A nanobody against an AraC effector-binding domain

The starting design is a 115-residue nanobody that rests all three CDR loops against its target, an AraC effector-binding domain-containing protein from Serinicoccus. Every structure here is predicted, and every statement about binding is inferred from those models, not measured.

Target sequence: MTEHAPALVTVDPRHAAVVSGLGLPAEEVRSFFDSAFRTLHRQLESQHLTPAGPAFAWFLGPPGDTTDVQVGHEIDLSFVPTAPVDTLQLPGGQAAQLVHEGSYDDLGRSWQRLVDWVRSQGLDSGGGLLEEYLTEPGPDVDPDTVRTRLSWFVTRQE

Starting nanobody, numbered sequentially along the chain: QVQLVESGGGLVQAGGSLRLSCAASGFELFFAHSYWYRQAPGKEREWVAAIKSMNRGIEYADSVKGRFTISRDNAKNTVYLQMNSLKPEDTAVYYCYVDTTGEYWGQGTQVTVSA

Predicted structure:
Amino acid sequence: MTEHAPALVTVDPRHAAVVSGLGLPAEEVRSFFDSAFRTLHRQLESQHLTPAGPAFAWFLGPPGDTTDVQVGHEIDLSFVPTAPVDTLQLPGGQAAQLVHEGSYDDLGRSWQRLVDWVRSQGLDSGGGLLEEYLTEPGPDVDPDTVRTRLSWFVTRQE
Amino acid sequence: QVQLVESGGGLVQAGGSLRLSCAASGFELFFAHSYWYRQAPGKEREWVAAIKSMNRGIEYADSVKGRFTISRDNAKNTVYLQMNSLKPEDTAVYYCYVDTTGEYWGQGTQVTVSA
């Protein structure tokens, strides 16, 4: 369930640690997320570091039959990655943004609303898709209260 | 505006194969949960397979695991059900069901498997 109307925002670039999954078939995506975050959290803990921001998934390119994704956290500049963890700079720029409140099973509804909104605004959406998981996971977290920030990076055609 | 059109049903002998298609318009299937259901005469509609939005998973009913494969072609905005090793008990009307900004059903396609 969506709490907010879509909006166009300007975001800053961010330093992040990620694990990349390329060409993932649908049945492997969930296990990739679980394994990737487990690996990343182990490396952060071993360096006595904590994430500098929420967990995210950065989807490369347009939606397709397979998934190209980088999952990670914003991190302190002191973090030293070890494979399969790498670092990158999440882009800055303009993004169409919407906060989804509700179960992860319903994220697609909010993404479709955001896509429809971008088209209604006449924006070119050639950029990537970012999901930021704003609610910390826990066994007793009510799925209806989970918040996820969706960002679709856009450009204006002149 | 939302439309779902199933096709690919027909009559086939046991052990044969069919491929069902569900062509969607008015929304993007990538962002939708897509399902196949089936209903045999005199029985309740039952779930067969699911492909989750955004490639977040694929699930099958126990009765079809290893024989049926669900897939999605996002460029064609179409969901498929590949049905192999068909049995007479697979005879049913097969329905495409999609959960996106609302819940939508196709009109169904008949699959008949003869002994």
């Amino acid at each position: 369930m969506t709490e907010h109307a879509p909006a166009l925002v300007t975001v800053d670039p961010r330093h992040a640690a990620v694990v990349s999954g390329l060409g993932l078939p649908a049945e492997e995506v969930r296990s990739f997320f679980d394994s990737a975050f487990r690996t990343l959290h182990r490396q952060l803990e071993s360096q006595h570091l904590t994430p500098a921001g929420p967990a995210f998934a950065w989807f490369l390119g347009p939606p397709g039959d397979t998934t190209d994704v980088q999952v990670g956290h914003e991190i302190d500049l002191s973090f030293v990655p070890t494979a399969p963890v790498d670092t990158l700079q999440l882009p800055g720029g303009q993004a169409a943004q919407l906060v989804h409140e509700g179960s992860y099973d319903d994220l697609g509804r909010s993404w479709q609303r955001l896509v429809d909104w971008v088209r209604s605004q006449g924006l070119d959406s050639g950029g990537g898709l970012l999901e930021e998981y704003l609610t910390e996971p826990g066994p007793d977290v009510d799925p209806d209260t989970v918040r996820t920030r969706l960002s679709w990076f856009v450009t204006r055609q002149e | 505006q939302v439309q779902l059109v199933e096709s690919g049903g027909g009559l086939v002998q046991a052990g044969g194969s069919l491929r069902l298609s569900c062509a969607a318009s008015g929304f993007e299937l990538f962002f939708a949960h897509s399902y196949w259901y089936r209903q045999a005469p005199g029985k309740e509609r039952e779930w067969v397979a699911a492909i989750k939005s955004m490639n977040r998973g694929i699930e099958y009913a126990d009765s079809v695991k290893g024989r049926f494969t669900i897939s999605r072609d996002n460029a064609k905005n179409t969901v498929y059900l590949q049905m192999n090793s068909l049995k007479p008990e697979d005879t049913a009307v097969y329905y495409c069901y999609v959960d996106t900004t609302g819940e939508y059903w196709g009109q169904g396609t008949q699959v008949t498997v003869s002994a």

CDR1 lies along a target helix: binder E28 forms a salt bridge with R119, F31 packs against G108, W111 and V115, and H33 hydrogen-bonds to the backbone of D105. In CDR2, M54 rests on the target's F59 and W111, and R56 pairs with E131. In CDR3, D99 and T100 both engage the target's R109. Each design below is made from, and compared with, the best so far, called the parent sequence.

1. What happens when T100Y puts an aromatic ring into CDR3? The change is predicted to destabilize the complex. Tyrosine keeps threonine's backbone hydrogen bond to target R109 and adds packing on Q112, but binder T101 loses its own contact with Q112. The ring may simply displace its neighbor, and T100 stays.

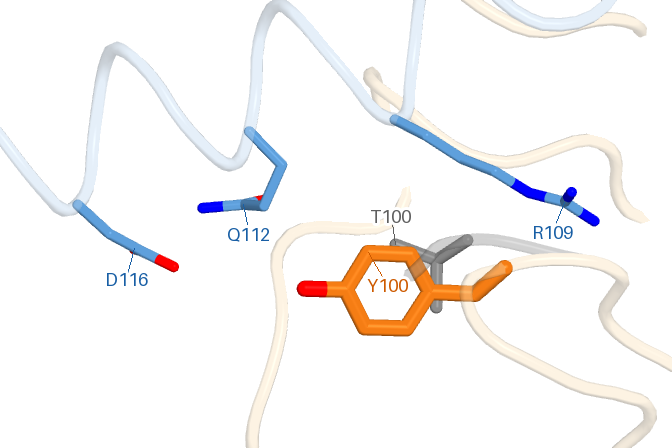
T100Y near target R109, Q112 and D116, with the old side chain gray, the new one orange and target residues blue. Here and below, any dashes link polar atoms that lie close in one sampled model; the text goes by what most predictions agree on, which may be fewer bonds.

2. How does the CDR2 pair R56H/G57S fare? Predicted binding is essentially unchanged. The salt bridge from R56 to target E131 disappears, and histidine only grazes R30, Y104 and L107. Serine loses glycine's faint touch on target A26, while framework N74 gains a hydrogen bond to the backbone of target P63. The salt bridge seems dispensable in this combination, but neither change is kept.

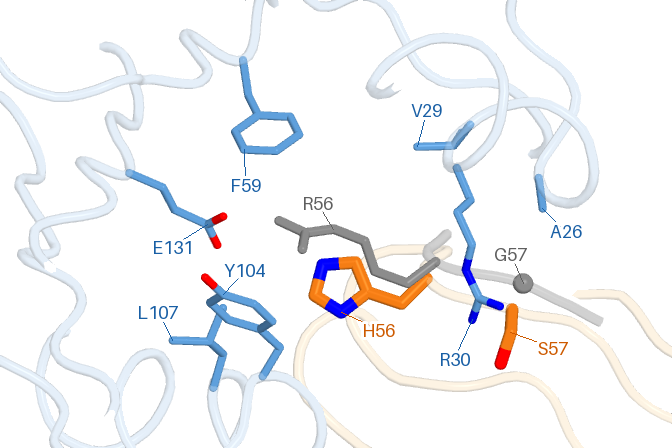
R56H/G57S with target A26, R30, Y104, L107 and E131.

3. Does it matter if E28D shortens an acidic side chain in CDR1? It does, giving a predicted gain. Aspartate retains the salt bridge to target R119 and the backbone hydrogen bond to Q112, and adds packing and a further hydrogen bond with Q112. That closer fit apparently outweighs having the like charge of target D116 nearby. D28 joins the parent sequence.

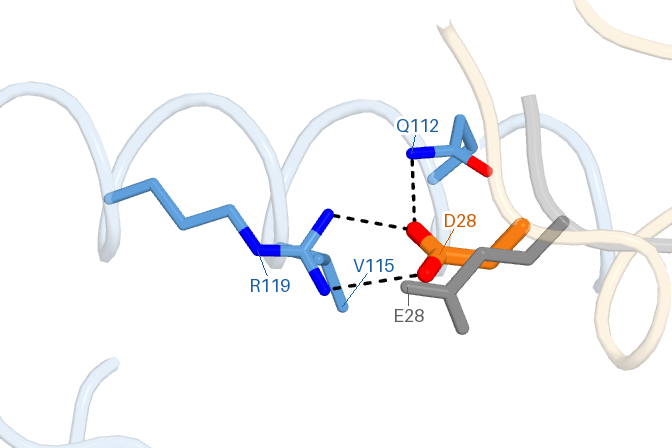
E28D beside target Q112, V115 and R119.

4. What does a single methyl group do in CDR2, through G57A? Predicted binding holds level. Glycine brushes target A26, and alanine brushes R30 instead. This position seems to contribute little directly, and glycine remains.

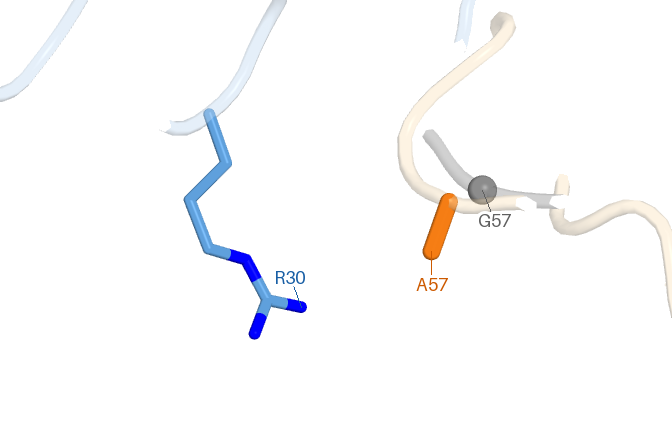
G57A next to target R30.

5. What follows when F31T trades a CDR1 ring for a small polar side chain? There is no clear predicted gain or loss. Threonine gives up packing on target V115 and L129, keeps G108, W111 and Q112, and adds a hydrogen bond to Q112. Meanwhile binder F30 picks up target P62, L129 and W152, so the neighboring ring may be covering for the missing one. F31 is retained.

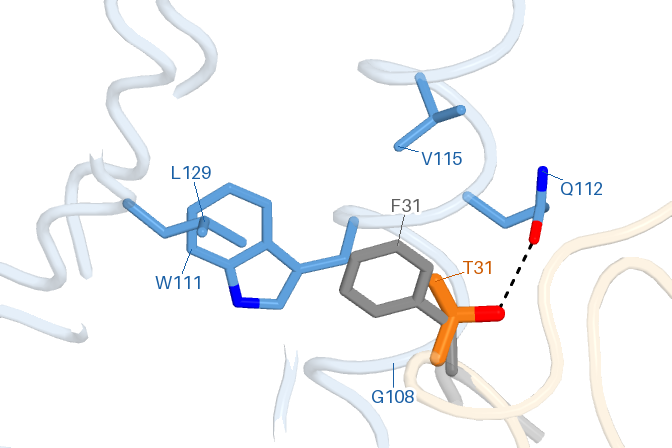
F31T among target G108, W111, Q112, V115 and L129.

6. And if D28S removes the charge at position 28 in CDR1? Predicted binding is reduced. Of aspartate's contacts, serine keeps only the backbone hydrogen bond to target Q112, and binder I58 also comes off target A26. Relief from the like charge of D116 seems not to repay the lost R119 salt bridge and the weaker hold on Q112. D28 stays.

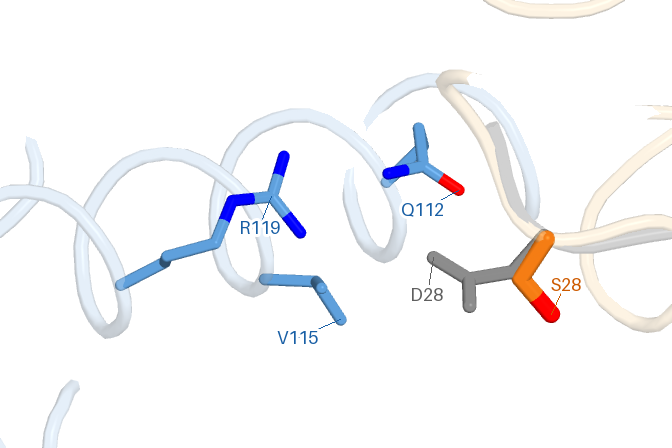
D28S with target Q112, V115 and R119.

7. How does M54L, one hydrophobic residue for another in CDR2, compare? Predicted binding stays about the same. Methionine packs on target F59 and W111, whereas branched leucine packs on L107 and W111. This nonpolar patch appears to accept either shape, and the parent sequence keeps methionine.

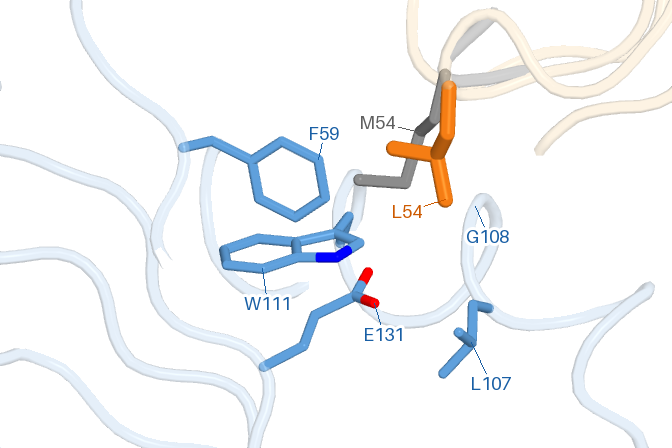
M54L among target F59, L107 and W111.

8. What comes of a more polar ring in CDR1, with F27H? The result is a predicted loss. Phenylalanine hardly reaches target Q112, while histidine packs against it, and binder N74 loses its hydrogen bond to the backbone of target G64. More contact at position 27 evidently need not help, and the change is dropped.

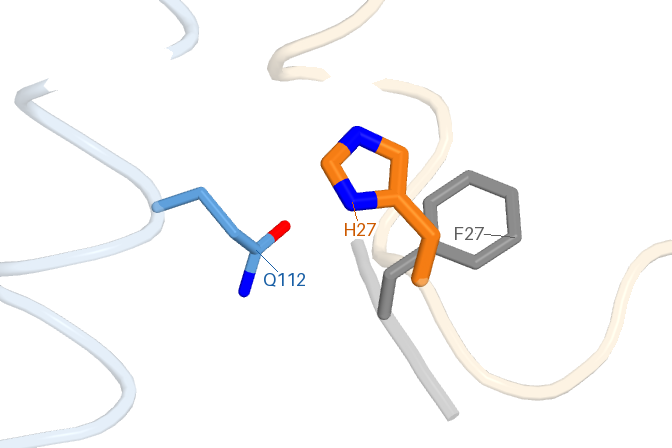
F27H beside target Q112.

9. What does proline do to CDR2 in R56P? It is predicted to diminish binding. The salt bridge to target E131 gives way to packing on A26, the nanobody shifts, and binder N55 loses both its packing on A26 and its hydrogen bond to T67. Since R56H/G57S loses the same salt bridge without a predicted cost, proline's constraint on the backbone is the likelier cause. R56 remains.

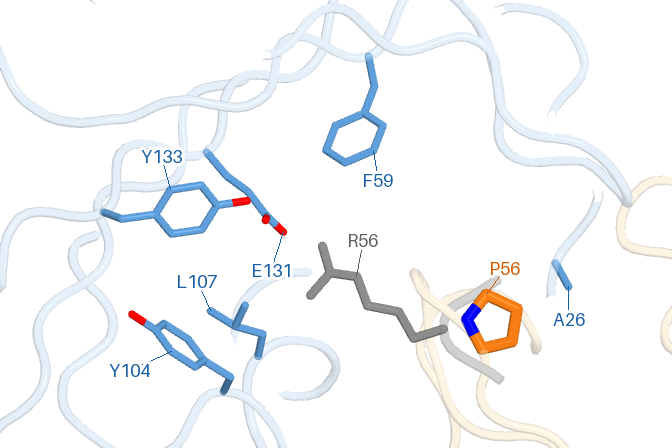
R56P with target A26, F59, E131 and Y133.

10. What about adding just a hydroxyl to the CDR1 ring, with F27Y? Predicted binding falls. Tyrosine presses on target Q112, which phenylalanine only skims, and binder T101 loses its packing there, although M54 gains target L107. Both polar rings do worse, perhaps because F27 helps support its own loop; the contacts alone do not settle it. Phenylalanine stays.

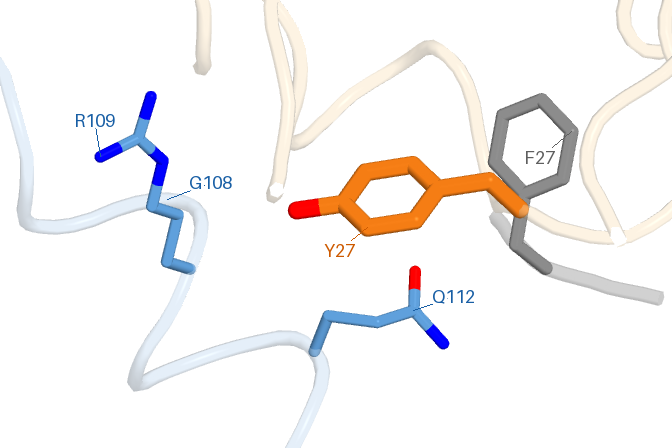
F27Y near target G108, R109 and Q112.

11. Where does the CDR3 pair T100S/G102A leave things? Predicted binding barely moves. Serine makes the same backbone hydrogen bond to target R109 as threonine, and neither glycine nor alanine at 102 has a lasting target contact. A small hydroxyl side chain seems sufficient at 100, but the pair is not adopted.

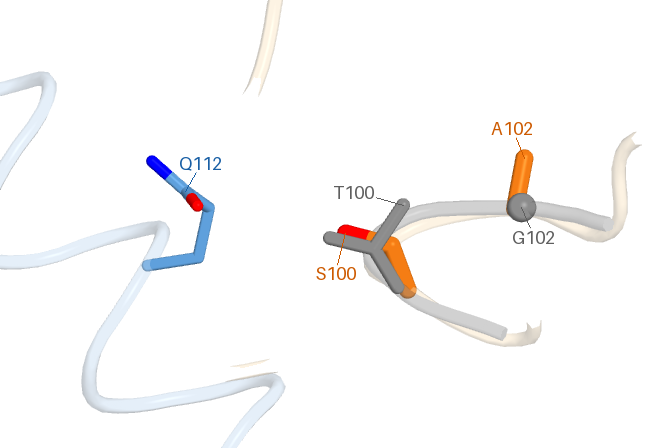
T100S/G102A near target Q112.

12. What happens when H33N/S53Y alters CDR1 and CDR2 together? The pair is predicted to stabilize the complex. Asparagine preserves histidine's hydrogen bond to the backbone of target D105. Where serine only grazes target G108, tyrosine packs on L107, G108 and W111, and binder F31 leaves G108. A ring suits that surface, since glycine has no side chain to keep it away. The packing is a plausible source of the gain, but neither change is tested alone, and both enter the parent sequence.

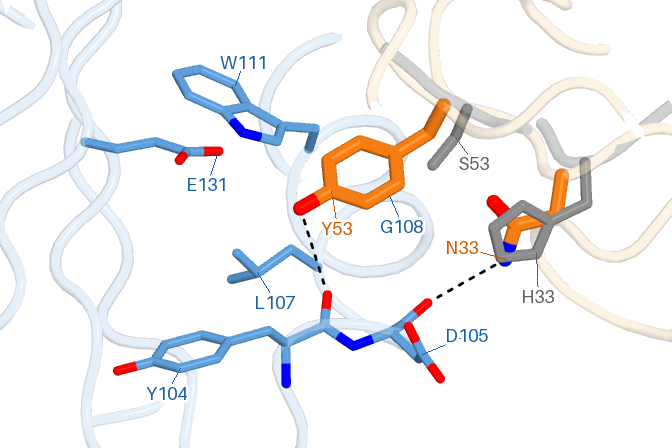
H33N/S53Y with target D105, L107, G108 and W111.

13. What of D28L/T100E, which removes an acid from CDR1 and adds one to CDR3? The predicted loss is large. Leucine keeps only the backbone hydrogen bond to target Q112 and cannot pair with R119. Glutamate might seem a natural partner for target R109, yet it scarcely reaches it, and both the backbone hydrogen bond at 100 and binder D99's salt bridge to R109 vanish. Contacts with two target arginines fail together, so the blame cannot be divided. Both changes are discarded.

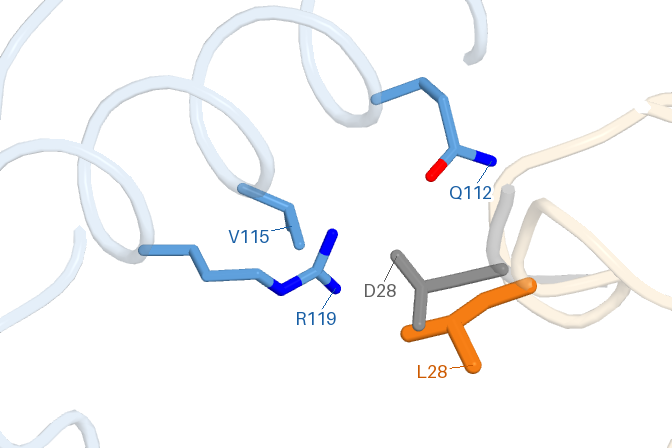
D28L beside target Q112, V115 and R119.

14. Does moving a side-chain branch matter, as I58L does in CDR2? Predicted binding is much as before. Leucine keeps isoleucine's packing on target A26 and also reaches E27. Either aliphatic shape seems adequate against this helix, and I58 stays.

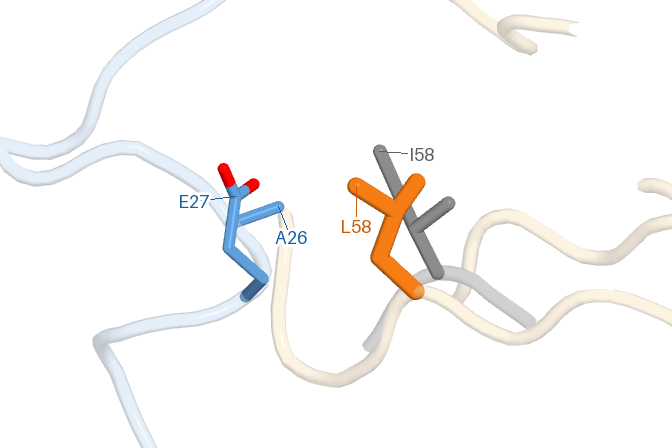
I58L against target A26 and E27.

15. What results when F30V shrinks a hydrophobic side chain in CDR1? The change is predicted to boost binding. Phenylalanine packs on target P63, while valine packs on both P62 and P63. CDR2 gains as well: Y53 hydrogen-bonds to target E131, R56 hydrogen-bonds to Y133, and M54 reaches P63. The smaller residue may fit the proline loop more snugly and let CDR2 settle in. V30 is carried forward.

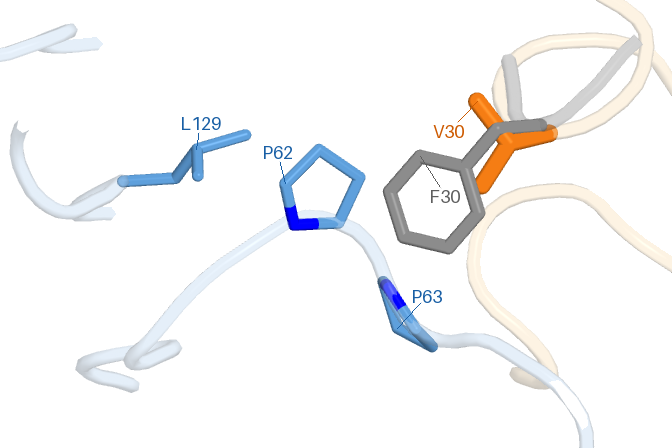
F30V with target P62, P63 and L129.

16. What if the next CDR1 residue shrinks too, with F31V? Predicted binding is reduced. In this parent sequence F31 packs on target W111, V115, L129 and W152, whereas valine manages only W111 and Q112, and binder M54 also loses W111. Threonine is tolerated here while F30 is present, but with V30 there may be no neighboring ring to fill the space. F31 stays.

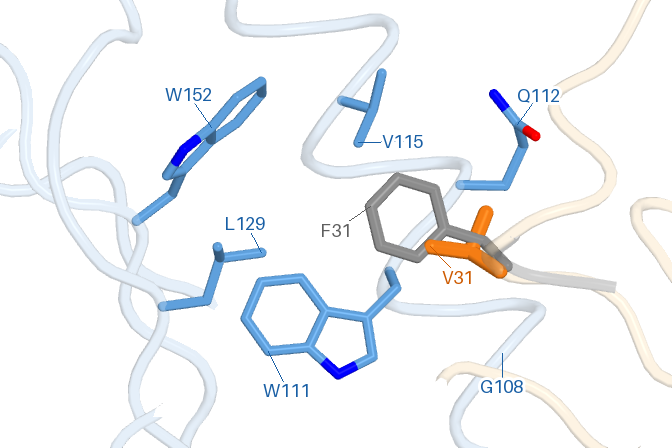
F31V among target W111, Q112, V115, L129 and W152.

17. How does a purely hydrophobic side chain fare in CDR3, with T100L? This is predicted to destabilize the complex. Leucine keeps the backbone hydrogen bond to target R109 and adds packing on Q112, while binder V30 loses target P63. As with tyrosine, extra bulk against Q112 accompanies a lost contact elsewhere, which suggests there is little room. T100 remains.

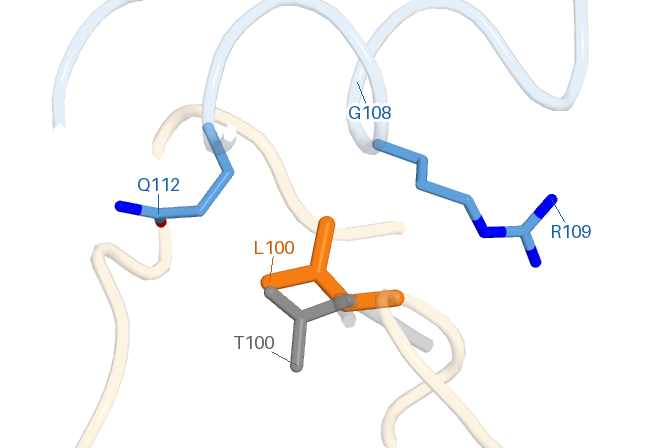
T100L near target G108, R109 and Q112.

18. How does leucine compare with phenylalanine in CDR1, in F31L? It gives a predicted loss. Leucine packs on target W111, Q112 and V115 but misses L129 and W152, which the ring reaches. Binder V30 also loses target P62, M54 loses L129, and framework R72 loses its hydrogen bond to the P63 backbone. Hydrophobicity alone seems insufficient without the ring's reach, so F31 is kept.

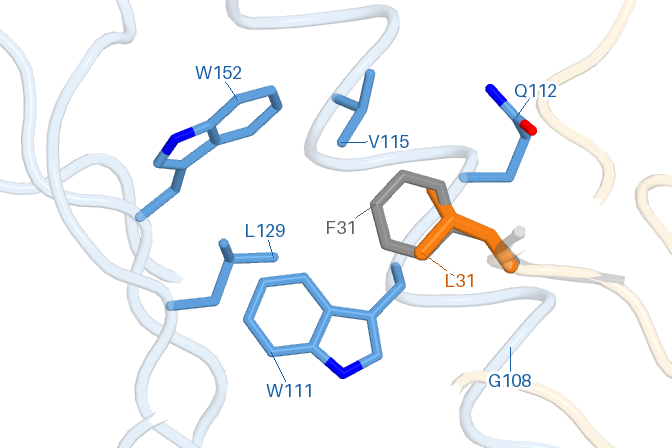
F31L among target W111, Q112, V115, L129 and W152.

The best design overall is the one from step 15, carrying E28D/F30V/H33N/S53Y. Its predicted binding is greatly improved over the start, and its interface is modelled with confidence.

Final sequence: QVQLVESGGGLVQAGGSLRLSCAASGFDLVFANSYWYRQAPGKEREWVAAIKYMNRGIEYADSVKGRFTISRDNAKNTVYLQMNSLKPEDTAVYYCYVDTTGEYWGQGTQVTVSA

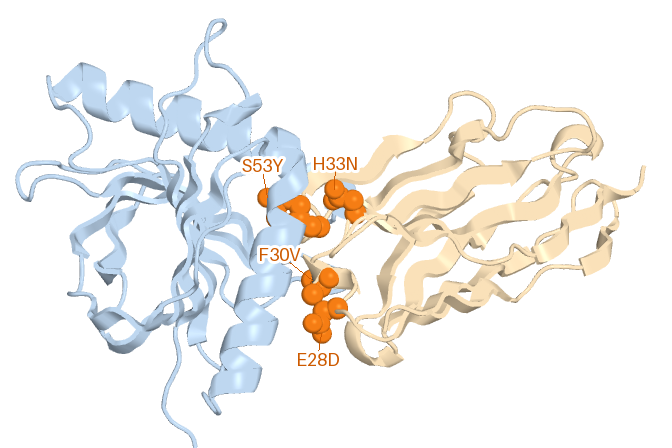
The whole final complex, with the target pale blue, the binder pale orange and side chains that differ from the start as orange spheres.

So what does this target want? The predictions favor a hydrophobic core around its W111, built from binder F31 reaching L129 and W152, Y53 lying over L107 and G108, and methionine or leucine at 54. Beside that core they favor compact valine at 30 against the target's P62 and P63.

Around the rim, they favor aspartate at binder position 28 for target Q112 and R119, and a hydrogen-bonding residue at 33 for the D105 backbone. Target R109 is well served by binder D99 with a small residue such as threonine at 100. The final model also pairs binder K52, R56 and E59 with target D105, E131 and R30, though none is shown to be essential, and positions 57 and 58 tolerate conservative changes.

The predictions disfavor losing the acid at binder position 28, polar rings at 27, proline at 56, bulky side chains at 100, and shrinking F31 once valine occupies position 30.